# Shaping a minibinder against a Luteococcus HPr domain protein

The target, an HPr domain-containing protein from Luteococcus, or possibly one domain of it: MRQQTVTVTIPGGIHARIAAELAAVVAAHTSSVFLMAGRMTSLARSWEVLGLGVSQGEQVTVIADGRDEEQALAAVVALLGH

The starting design, a 64-residue minibinder: SEEERERRRRRRILGAFIRLRDRHARAAAAGEEPEEGVMTPTEERTLQSLIRELEAAEAREAAQ

In silico complex, binder last:
Amino acid sequence: MRQQTVTVTIPGGIHARIAAELAAVVAAHTSSVFLMAGRMTSLARSWEVLGLGVSQGEQVTVIADGRDEEQALAAVVALLGH
Amino acid sequence: SEEERERRRRRRILGAFIRLRDRHARAAAAGEEPEEGVMTPTEERTLQSLIRELEAAEAREAAQ
């Protein structure tokens, strides 16, 4: 299991197109991936990520667990920003 | 104090993961598809491990 906190650099934050990209990135890996922002958590592949309420400049913690956890973590972090 | 703030933060995080577990359990009981509202067995194991770790940390702190 690996985790990393990232500042979201996406204009408009986590919106519908980003949710679709998260689902695609997670589907390309075998690891479980969770997002945590504030008091909310979600599976990274779920449309529930839209409910996290994350704006540009806010922090998200990405949690990945599995055979390819380092690759899955890096891919999601790169999608959200640094 | 900083210790009290950190305890409150951890409780909020634990609560957030418990609510996620319960939401997905309700979706499974309602017969929703695994990819939409239901965790895979692997995802469920990861979530349960996270919850156990946070609960254990809470229990150690409460005993002090």
């Amino acid at each position: 299991m690996r985790q990393q906190t990232v500042t979201v650099t996406i204009p408009g934050g986590i919106h519908a197109r980003i949710a679709a990209e998260l689902a695609a990135v997670v589907a390309a890996h075998t690891s479980s991936v969770f997002l945590m922002a504030g008091r909310m958590t979600s599976l990274a592949r779920s449309w529930e990520v839209l409910g996290l309420g994350v704006s540009q400049g806010e922090q998200v913690t990405v949690i990945a667990d599995g055979r390819d956890e380092e690759q899955a973590l890096a891919a999601v972090v790169a999608l959200l920003g640094h | 104090s900083e210790e009290e703030r950190e305890r409150r933060r951890r409780r909020r995080i634990l609560g957030a993961f418990i609510r996620l577990r319960d939401r997905h359990a309700r979706a499974a009981a309602a017969g929703e598809e695994p990819e939409e509202g239901v965790m895979t067995p692997t995802e469920e194991r990861t979530l349960q491990s996270l919850i156990r770790e946070l609960e254990a940390a809470e229990a150690r702190e409460a005993a002090q």

The target site is mostly a sheet surface, with a hydrophobic patch formed by Phe34, Met36, Leu43 and Ile63. Around it lie polar strand residues, including Gln3, Ser32, Thr41, Thr61 and Asp65, along with Arg39 and Arg45 in loops and Trp47 and Glu48 on a helix. The binder covers this surface with two helices and the loop between them.

All structures and binding changes described here are a computational model's predictions, not experimental observations. Each round compares a variant with the running best, initially the starting design.

## Round 1: Arg19Tyr

With Arg19Tyr, predicted affinity falls, and the starting design stays. Arg19, on the binder's first helix, hydrogen bonds to the backbone of target Arg39. Tyrosine may be unable to reproduce that bond, but the variant cannot be placed reliably enough to tell.

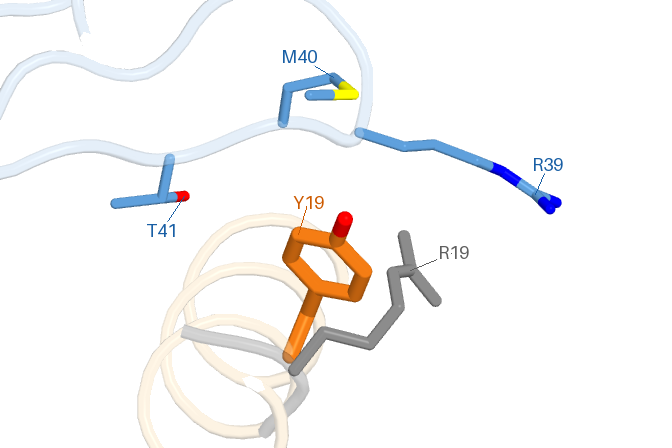
Arg19Tyr, with the old side chain in gray, the new one in orange, and target Arg39, Met40 and Thr41 in blue. Here and below, any dashes link polar atoms that lie close in one sampled model; only those that persist from model to model count as bonds in the text.

## Round 2: Glu43Trp

Glu43Trp is inferior by the score and is set aside. From the binder's second helix, Glu43 forms a salt bridge with target Arg45 and rests against Ser32 and Leu43. Tryptophan removes the charge and adds bulk, either of which could hurt, though the variant's binding mode is uncertain.

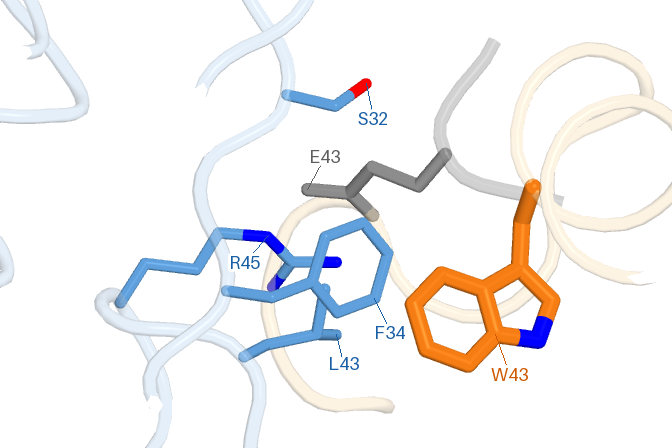
Glu43Trp, with the variant laid onto the earlier pose beside target Ser32, Phe34, Leu43 and Arg45.

## Round 3: Ala16Ser and Gly37Asn

Ala16Ser with Gly37Asn is expected to be a much stronger binder and becomes the running best. On the first helix, Ala16 touches target Met40 and makes a backbone hydrogen bond to Thr41. Serine keeps both partners and offers the threonine a hydroxyl at little cost in space. In the loop, Asn37 grazes target Arg45 and Ser46, where glycine has no lasting contact. The serine is the easier explanation, but neither change is tested alone.

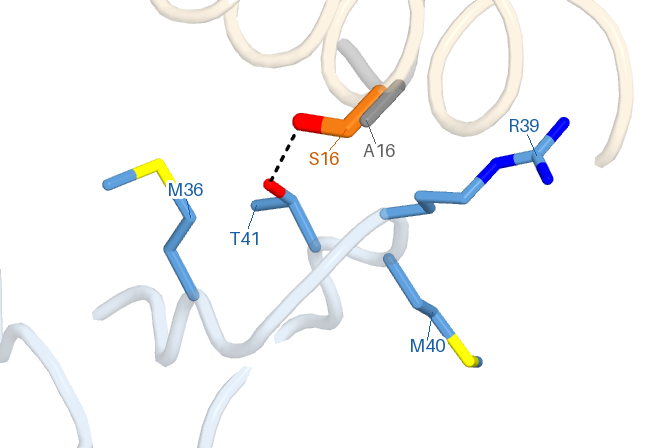
Ala16Ser among target Met36, Arg39, Met40 and Thr41.

## Round 4: His24Asn and Leu47Ile

His24Asn and Leu47Ile make the modelled interaction much weaker, so neither is kept. The shorter asparagine loses the first-helix histidine's hydrogen bond to target Glu48, and binder Arg23 lets go of the target's Thr41 backbone. On the second helix, isoleucine still meets target Phe34, as leucine does. The lost polar bonds are the visible cost, although a beta-branched residue may also suit the helix less well.

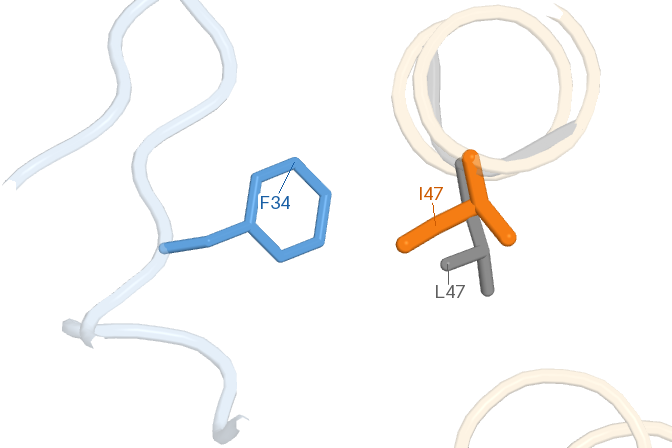
Leu47Ile beside target Phe34.

## Round 5: Thr42Tyr and Glu43Trp

Combining Thr42Tyr with Glu43Trp lowers predicted affinity sharply, and the pair is dropped. The binder docks differently. Tyr42 lies against target Glu48, whereas threonine brushes Ser32, and Trp43 sits on target Phe34, without the glutamate's links to Ser32, Leu43 and Arg45. Adjacent large rings on the second helix seem hard to accommodate in the original arrangement.

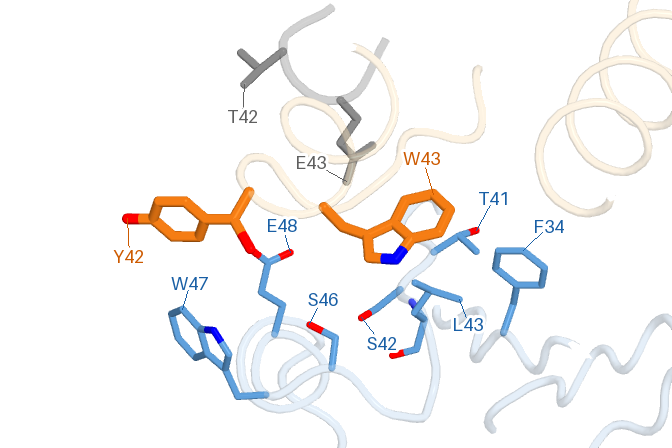
Thr42Tyr and Glu43Trp, with the old binder laid onto the new pose, near target Phe34, Leu43, Trp47 and Glu48.

## Round 6: Thr40Trp

Thr40Trp is less likely to bind, by the model, and is not retained. The loop threonine only skims target Arg45, while tryptophan leans on it. Elsewhere, however, binder Arg12, Leu20 and Glu43 lose packing against target Arg39, Ser42 and Ser32, respectively, and binder Glu33 approaches the similarly charged target Glu48. The ring may gain its contact by disturbing the wider fit.

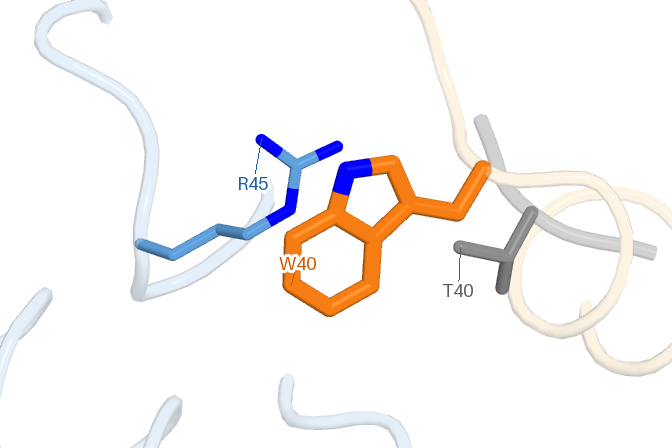
Thr40Trp next to target Arg45.

## Round 7: Glu43Leu and Thr46Trp

Glu43Leu with Thr46Trp is far inferior by the score, leaving the running best unchanged. These second-helix changes remove the groups behind the salt bridge to target Arg45 and a hydrogen bond to target Asp65. Hydrophobic replacements plausibly suit those charged partners poorly, but there is no dependable structure from which to read their contacts.

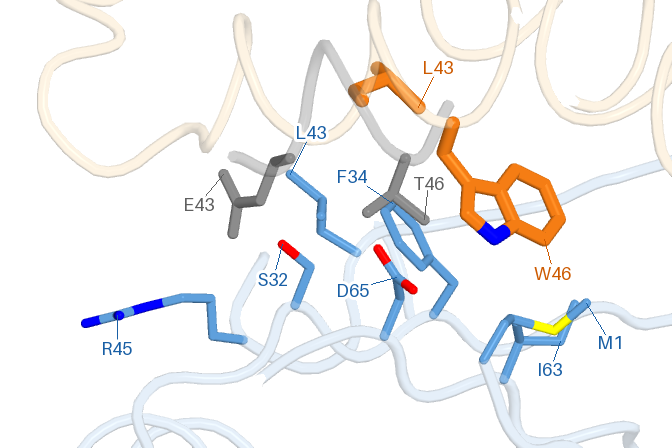
Glu43Leu and Thr46Trp with target Ser32, Phe34, Leu43, Arg45 and Asp65.

## Round 8: Ser49Arg

With Ser49Arg, predicted affinity rises greatly, and the change is carried forward. Serine at this second-helix position makes no consistent contact, whereas arginine has the length and charge to form a salt bridge with target Asp65.

The first helix also resettles. Binder Arg9, Ile13 and Ser16 gain contacts with target Gln3, Ile63 and Met36, respectively, while some packing against target Arg39, Met40 and Ser42 goes. The gain belongs to this single change, probably through the new ion pair and perhaps the adjusted fit.

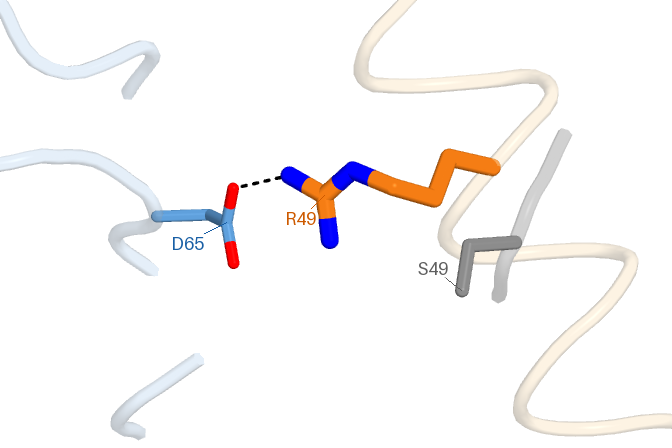
Ser49Arg beside target Asp65.

## Round 9: Ile13Trp and Ser16Tyr

Ile13Trp with Ser16Tyr is expected to be a much weaker binder and is discarded. Trp13 keeps isoleucine's contacts with target Met36 and Ile63 and adds Gln3 and Thr61. Tyr16 spreads onto target Arg39 and Met40, trading serine's bond to Thr41 for one to the Gly38 backbone. Meanwhile, binder Arg9 leaves target Gln3, and binder Arg19 loses its hold on target Arg39. The rings touch more of the target, but apparently at their neighbors' expense.

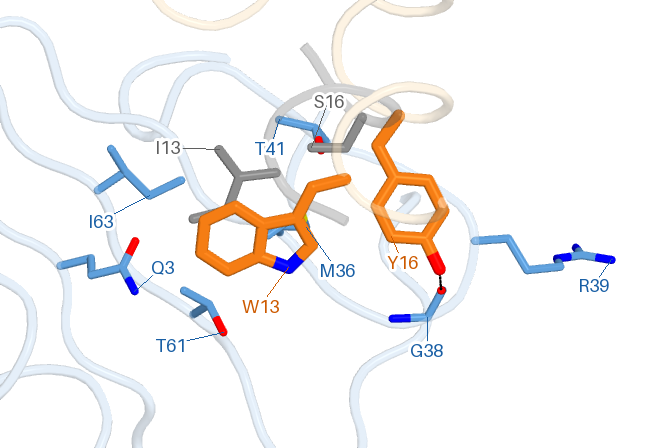
Ile13Trp and Ser16Tyr among target Gln3, Met36, Gly38, Arg39, Thr41, Thr61 and Ile63.

## Round 10: Glu33Asn and Val38Trp

Glu33Asn and Val38Trp leave predicted affinity about level, and the running best stands. In the binder's loop, Asn33 removes a negative charge near target Glu48 but finds no partner. Trp38 keeps valine's backbone bond to target Arg45 and adds contact with Glu48. Both look helpful, so the contacts do not explain the lack of gain.

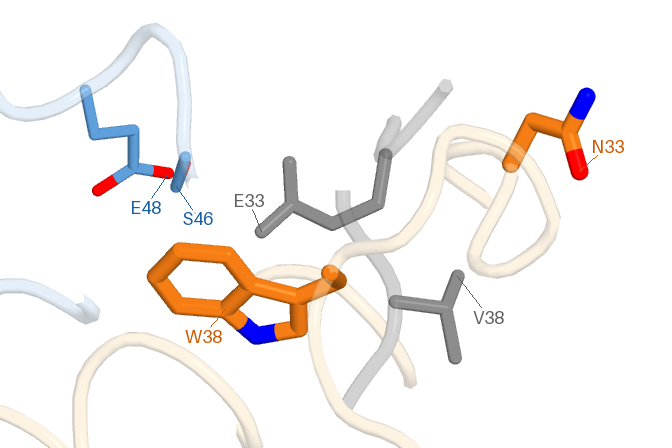
Glu33Asn and Val38Trp near target Ser46 and Glu48.

## Round 11: Glu33Gln and Met39Gln

The modelled interaction gets weaker with Glu33Gln and Met39Gln, and both are dropped. Gln33 again removes the like charge near target Glu48. Further along the loop, Met39 nestles against target Leu43, while glutamine only brushes Leu43 and Arg45. Losing that hydrophobic contact is the likelier cost, despite a new bond from binder Arg12 to the target's Gly38 backbone.

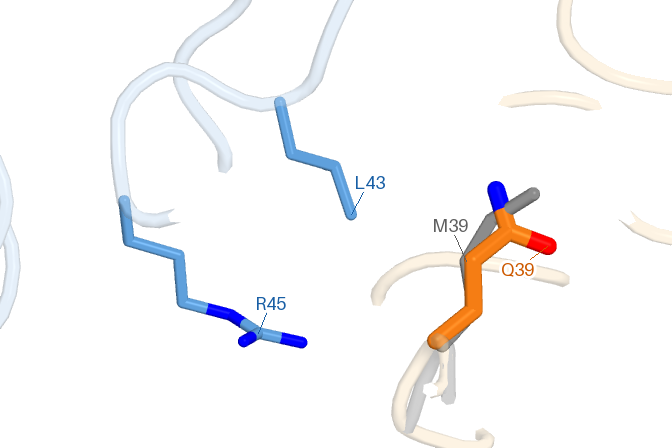
Met39Gln beside target Leu43 and Arg45.

## Round 12: Arg23Asn and Arg49Glu

Arg23Asn with Arg49Glu is far less likely to bind, by the model, and is rejected. On the first helix, Asn23 loses arginine's salt bridge to target Glu48 and its bond to the Thr41 backbone. Glu49 puts a negative charge beside target Asp65, and the first-helix contacts gained in round 8 disappear. That round makes the charge reversal a strong suspect, though the two changes are not separated here.

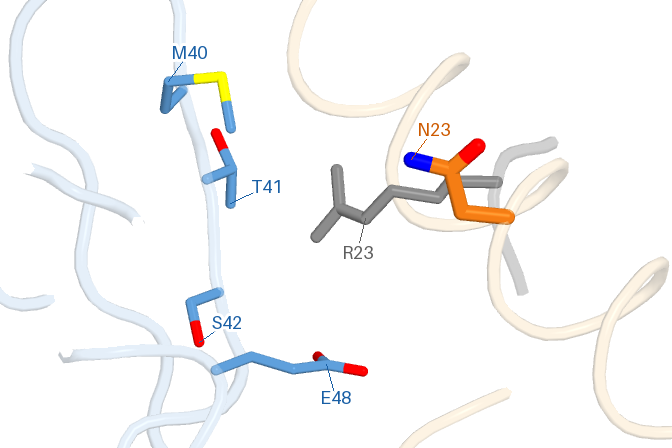
Arg23Asn with target Met40, Thr41, Ser42 and Glu48.

## Round 13: Arg19Asp

Predicted affinity falls with Arg19Asp, so arginine stays. Binder Arg19 lies close to target Arg39, which might make an acid seem the better partner. But it also rests against that residue and bonds to its backbone, while the short aspartate makes no stable contact. Together with the tyrosine result, this suggests that a long, flexible hydrogen-bond donor is worth the repulsion.

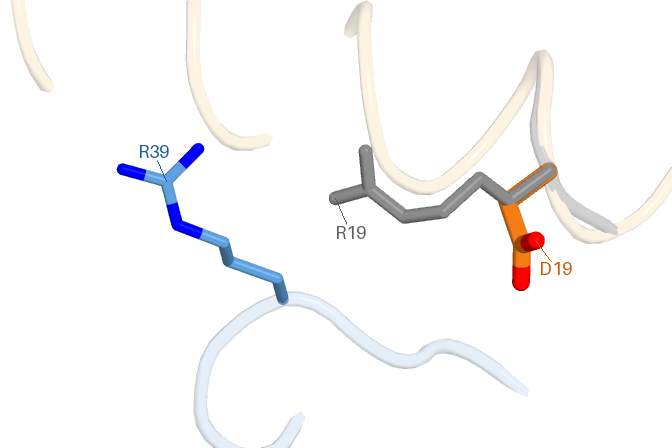
Arg19Asp next to target Arg39.

## Round 14: Arg9Gln and Val38Arg

Arg9Gln with Val38Arg is superior by the score and becomes the running best. On the first helix, Arg9 simply lies against target Gln3. Glutamine, whose amide both donates and accepts hydrogen bonds, keeps that contact and bonds to target Gln3 and Thr61. Binder Arg38 makes the same backbone bond to target Arg45 as valine. The contacts point to Gln9, without excluding a contribution from Arg38.

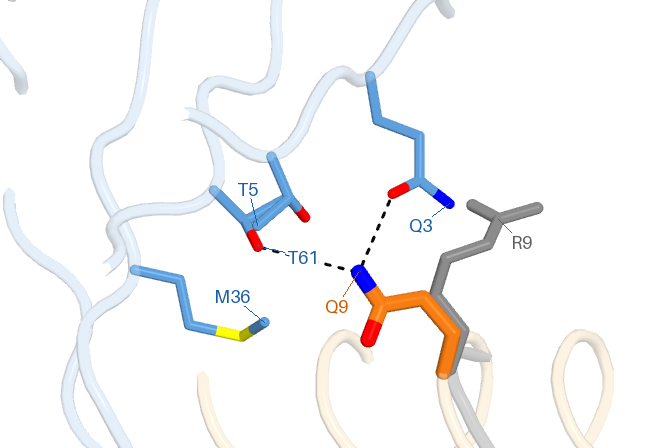
Arg9Gln among target Gln3, Thr5, Met36 and Thr61.

## Round 15: Leu20Tyr and Leu50Val

With Leu20Tyr and Leu50Val, the modelled interaction gets much weaker, and both leucines are retained. Tyr20 keeps leucine's contacts with target Phe34 and Thr41 and adds Ser42, but binder Arg23 and His24 lose their bonds to target Glu48, and binder Ile13 leaves target Ile63. On the second helix, the smaller Val50 still reaches target Met1 but no longer Asp65. New hydrogen bonds to target Thr5, Thr41 and Ser46 evidently do not compensate. The tyrosine may be wedging the first helix out of place.

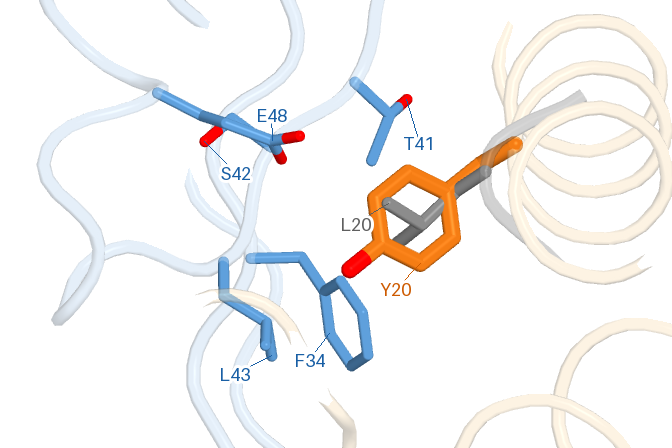
Leu20Tyr with target Phe34, Thr41, Ser42, Leu43 and Glu48.

## Round 16: Arg23Lys and Asn37His

Arg23Lys with Asn37His is roughly equal by the score and is not adopted. Lysine keeps the charge but only grazes target Glu48, losing the salt bridge and the Thr41 backbone bond. His37 settles against target Trp47, which asparagine merely skims, and binder Gln9 and Ile13 gain contacts with target Thr5 and Gln3. Either the gains offset the losses, or Arg23 matters less than its bonds suggest.

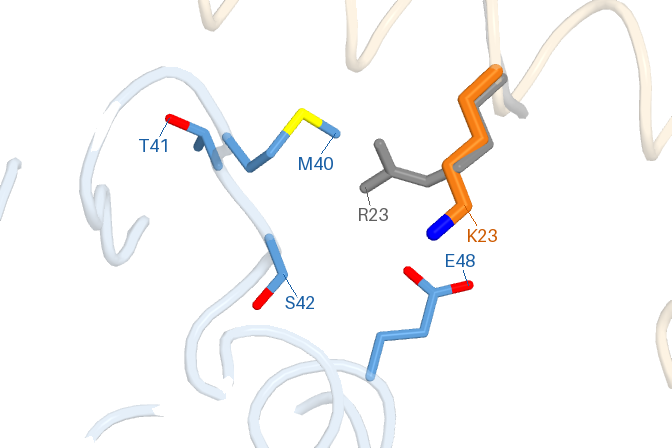
Arg23Lys near target Met40, Thr41, Ser42 and Glu48.

## Round 17: Glu36Gln and Glu43Gln

Glu36Gln and Glu43Gln cause a steep fall in predicted affinity, so the glutamates remain. Gln36 loses a loop backbone bond to target Arg45, although binder Asn37 picks one up. Gln43 still touches target Leu43 but cannot form the Arg45 salt bridge. Binder Arg23 also loses its bridge to target Glu48, and binder Thr46 its packing against target Asp65. Since glutamine is nearly glutamate's size, lost negative charge near Arg45 is the likely cause.

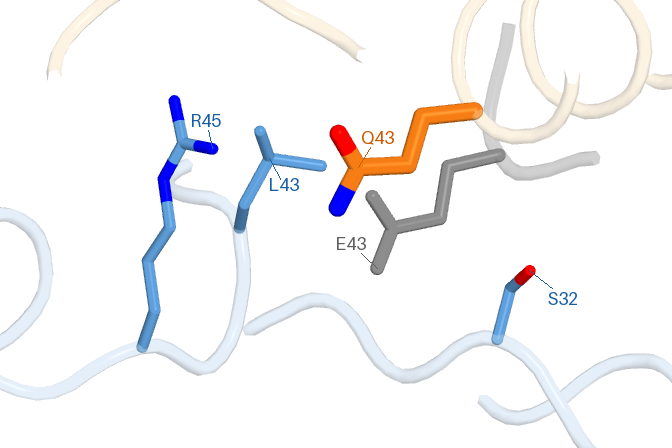
Glu43Gln beside target Ser32, Leu43 and Arg45.

## Round 18: Thr46Ser

Thr46Ser leaves the modelled interaction essentially unchanged, and threonine stays. In the running best, this second-helix residue sits against target Ser32 and Asp65. Serine hydrogen bonds to both and keeps the Asp65 packing, while binder Ser16 regains contact with target Met40. Either small hydroxyl side chain seems to suit this polar spot.

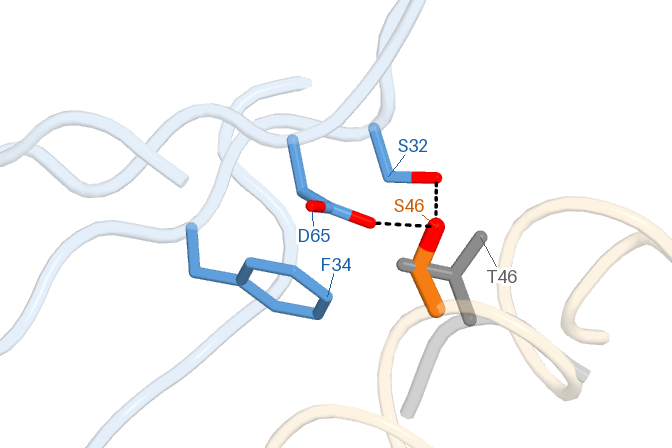
Thr46Ser with target Ser32, Phe34 and Asp65.

## Round 19: Arg23Val and Asn37Tyr

Arg23Val with Asn37Tyr is expected to bind about as well as the running best and does not replace it. Valine gives up arginine's bonds to target Thr41 and Glu48, while Tyr37 turns asparagine's glancing contact into packing against target Trp47 and Glu48. Binder Gln9 gains a bond to target Thr5, and binder Glu36 loses its backbone bond to target Arg45. As in round 16, a ring at position 37 may compensate, or Arg23 may be dispensable.

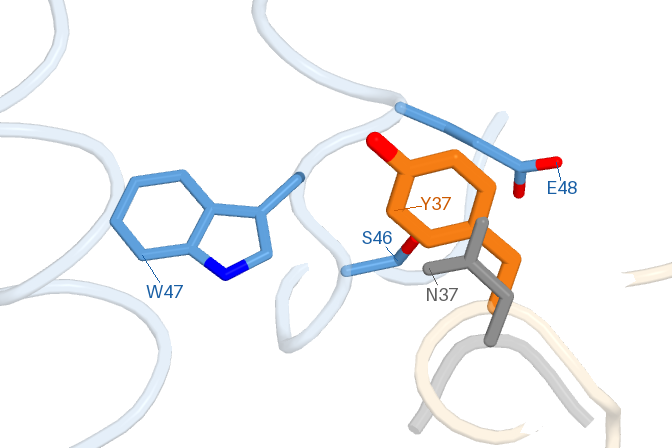
Asn37Tyr near target Ser46, Trp47 and Glu48.

## The best design: Arg9Gln, Ala16Ser, Gly37Asn, Val38Arg and Ser49Arg

The round 14 variant ranks best overall. Its interface is confidently predicted, and it is expected to be a much stronger binder than the starting design.

Its sequence: SEEERERRQRRRILGSFIRLRDRHARAAAAGEEPEENRMTPTEERTLQRLIRELEAAEAREAAQ

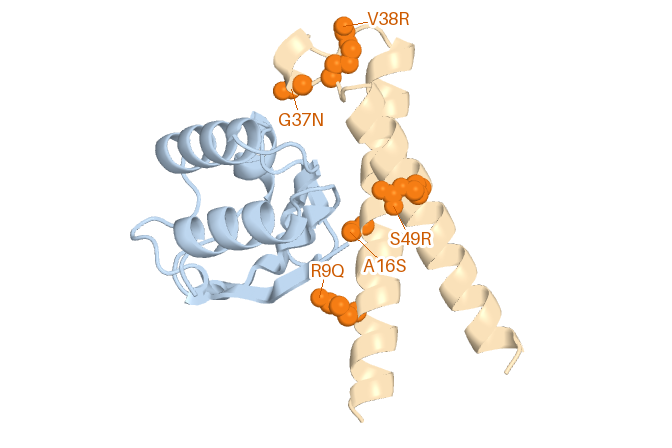
The whole final complex, with the target in pale blue, the binder in pale orange, and side chains that differ from the start as orange spheres.

## What this target wants from a binder

The predictions favor a hydrophobic center bordered by well-placed polar groups. The clearest evidence, from single changes, supports binder Arg49 opposite target Asp65, binder Glu43 opposite target Arg45, and binder Arg19 reaching the target's Arg39 backbone.

In the center, binder Ile13, Phe17, Leu20, Met39 and Leu47 cover target Phe34, Met36, Leu43 and Ile63. Paired changes suggest a small hydroxyl at binder position 16 for target Thr41, an amide at 9 for target Gln3 and Thr61, and histidine at 24 for target Glu48. Binder position 46 accepts serine or threonine. Position 38, which bonds through its backbone, appears to tolerate varied side chains, as does 23 when 37 carries a ring.

The predictions disfavor removing the acid at 43 or the arginine at 19 and, on paired evidence, placing an acid at 49 or a polar residue at 39. Variants with large aromatics at 13, 16, 20, 40, 42 or 46 also rank lower, though only position 40 is tested alone. On this surface, the model tends to prefer matched charge and reach over added bulk.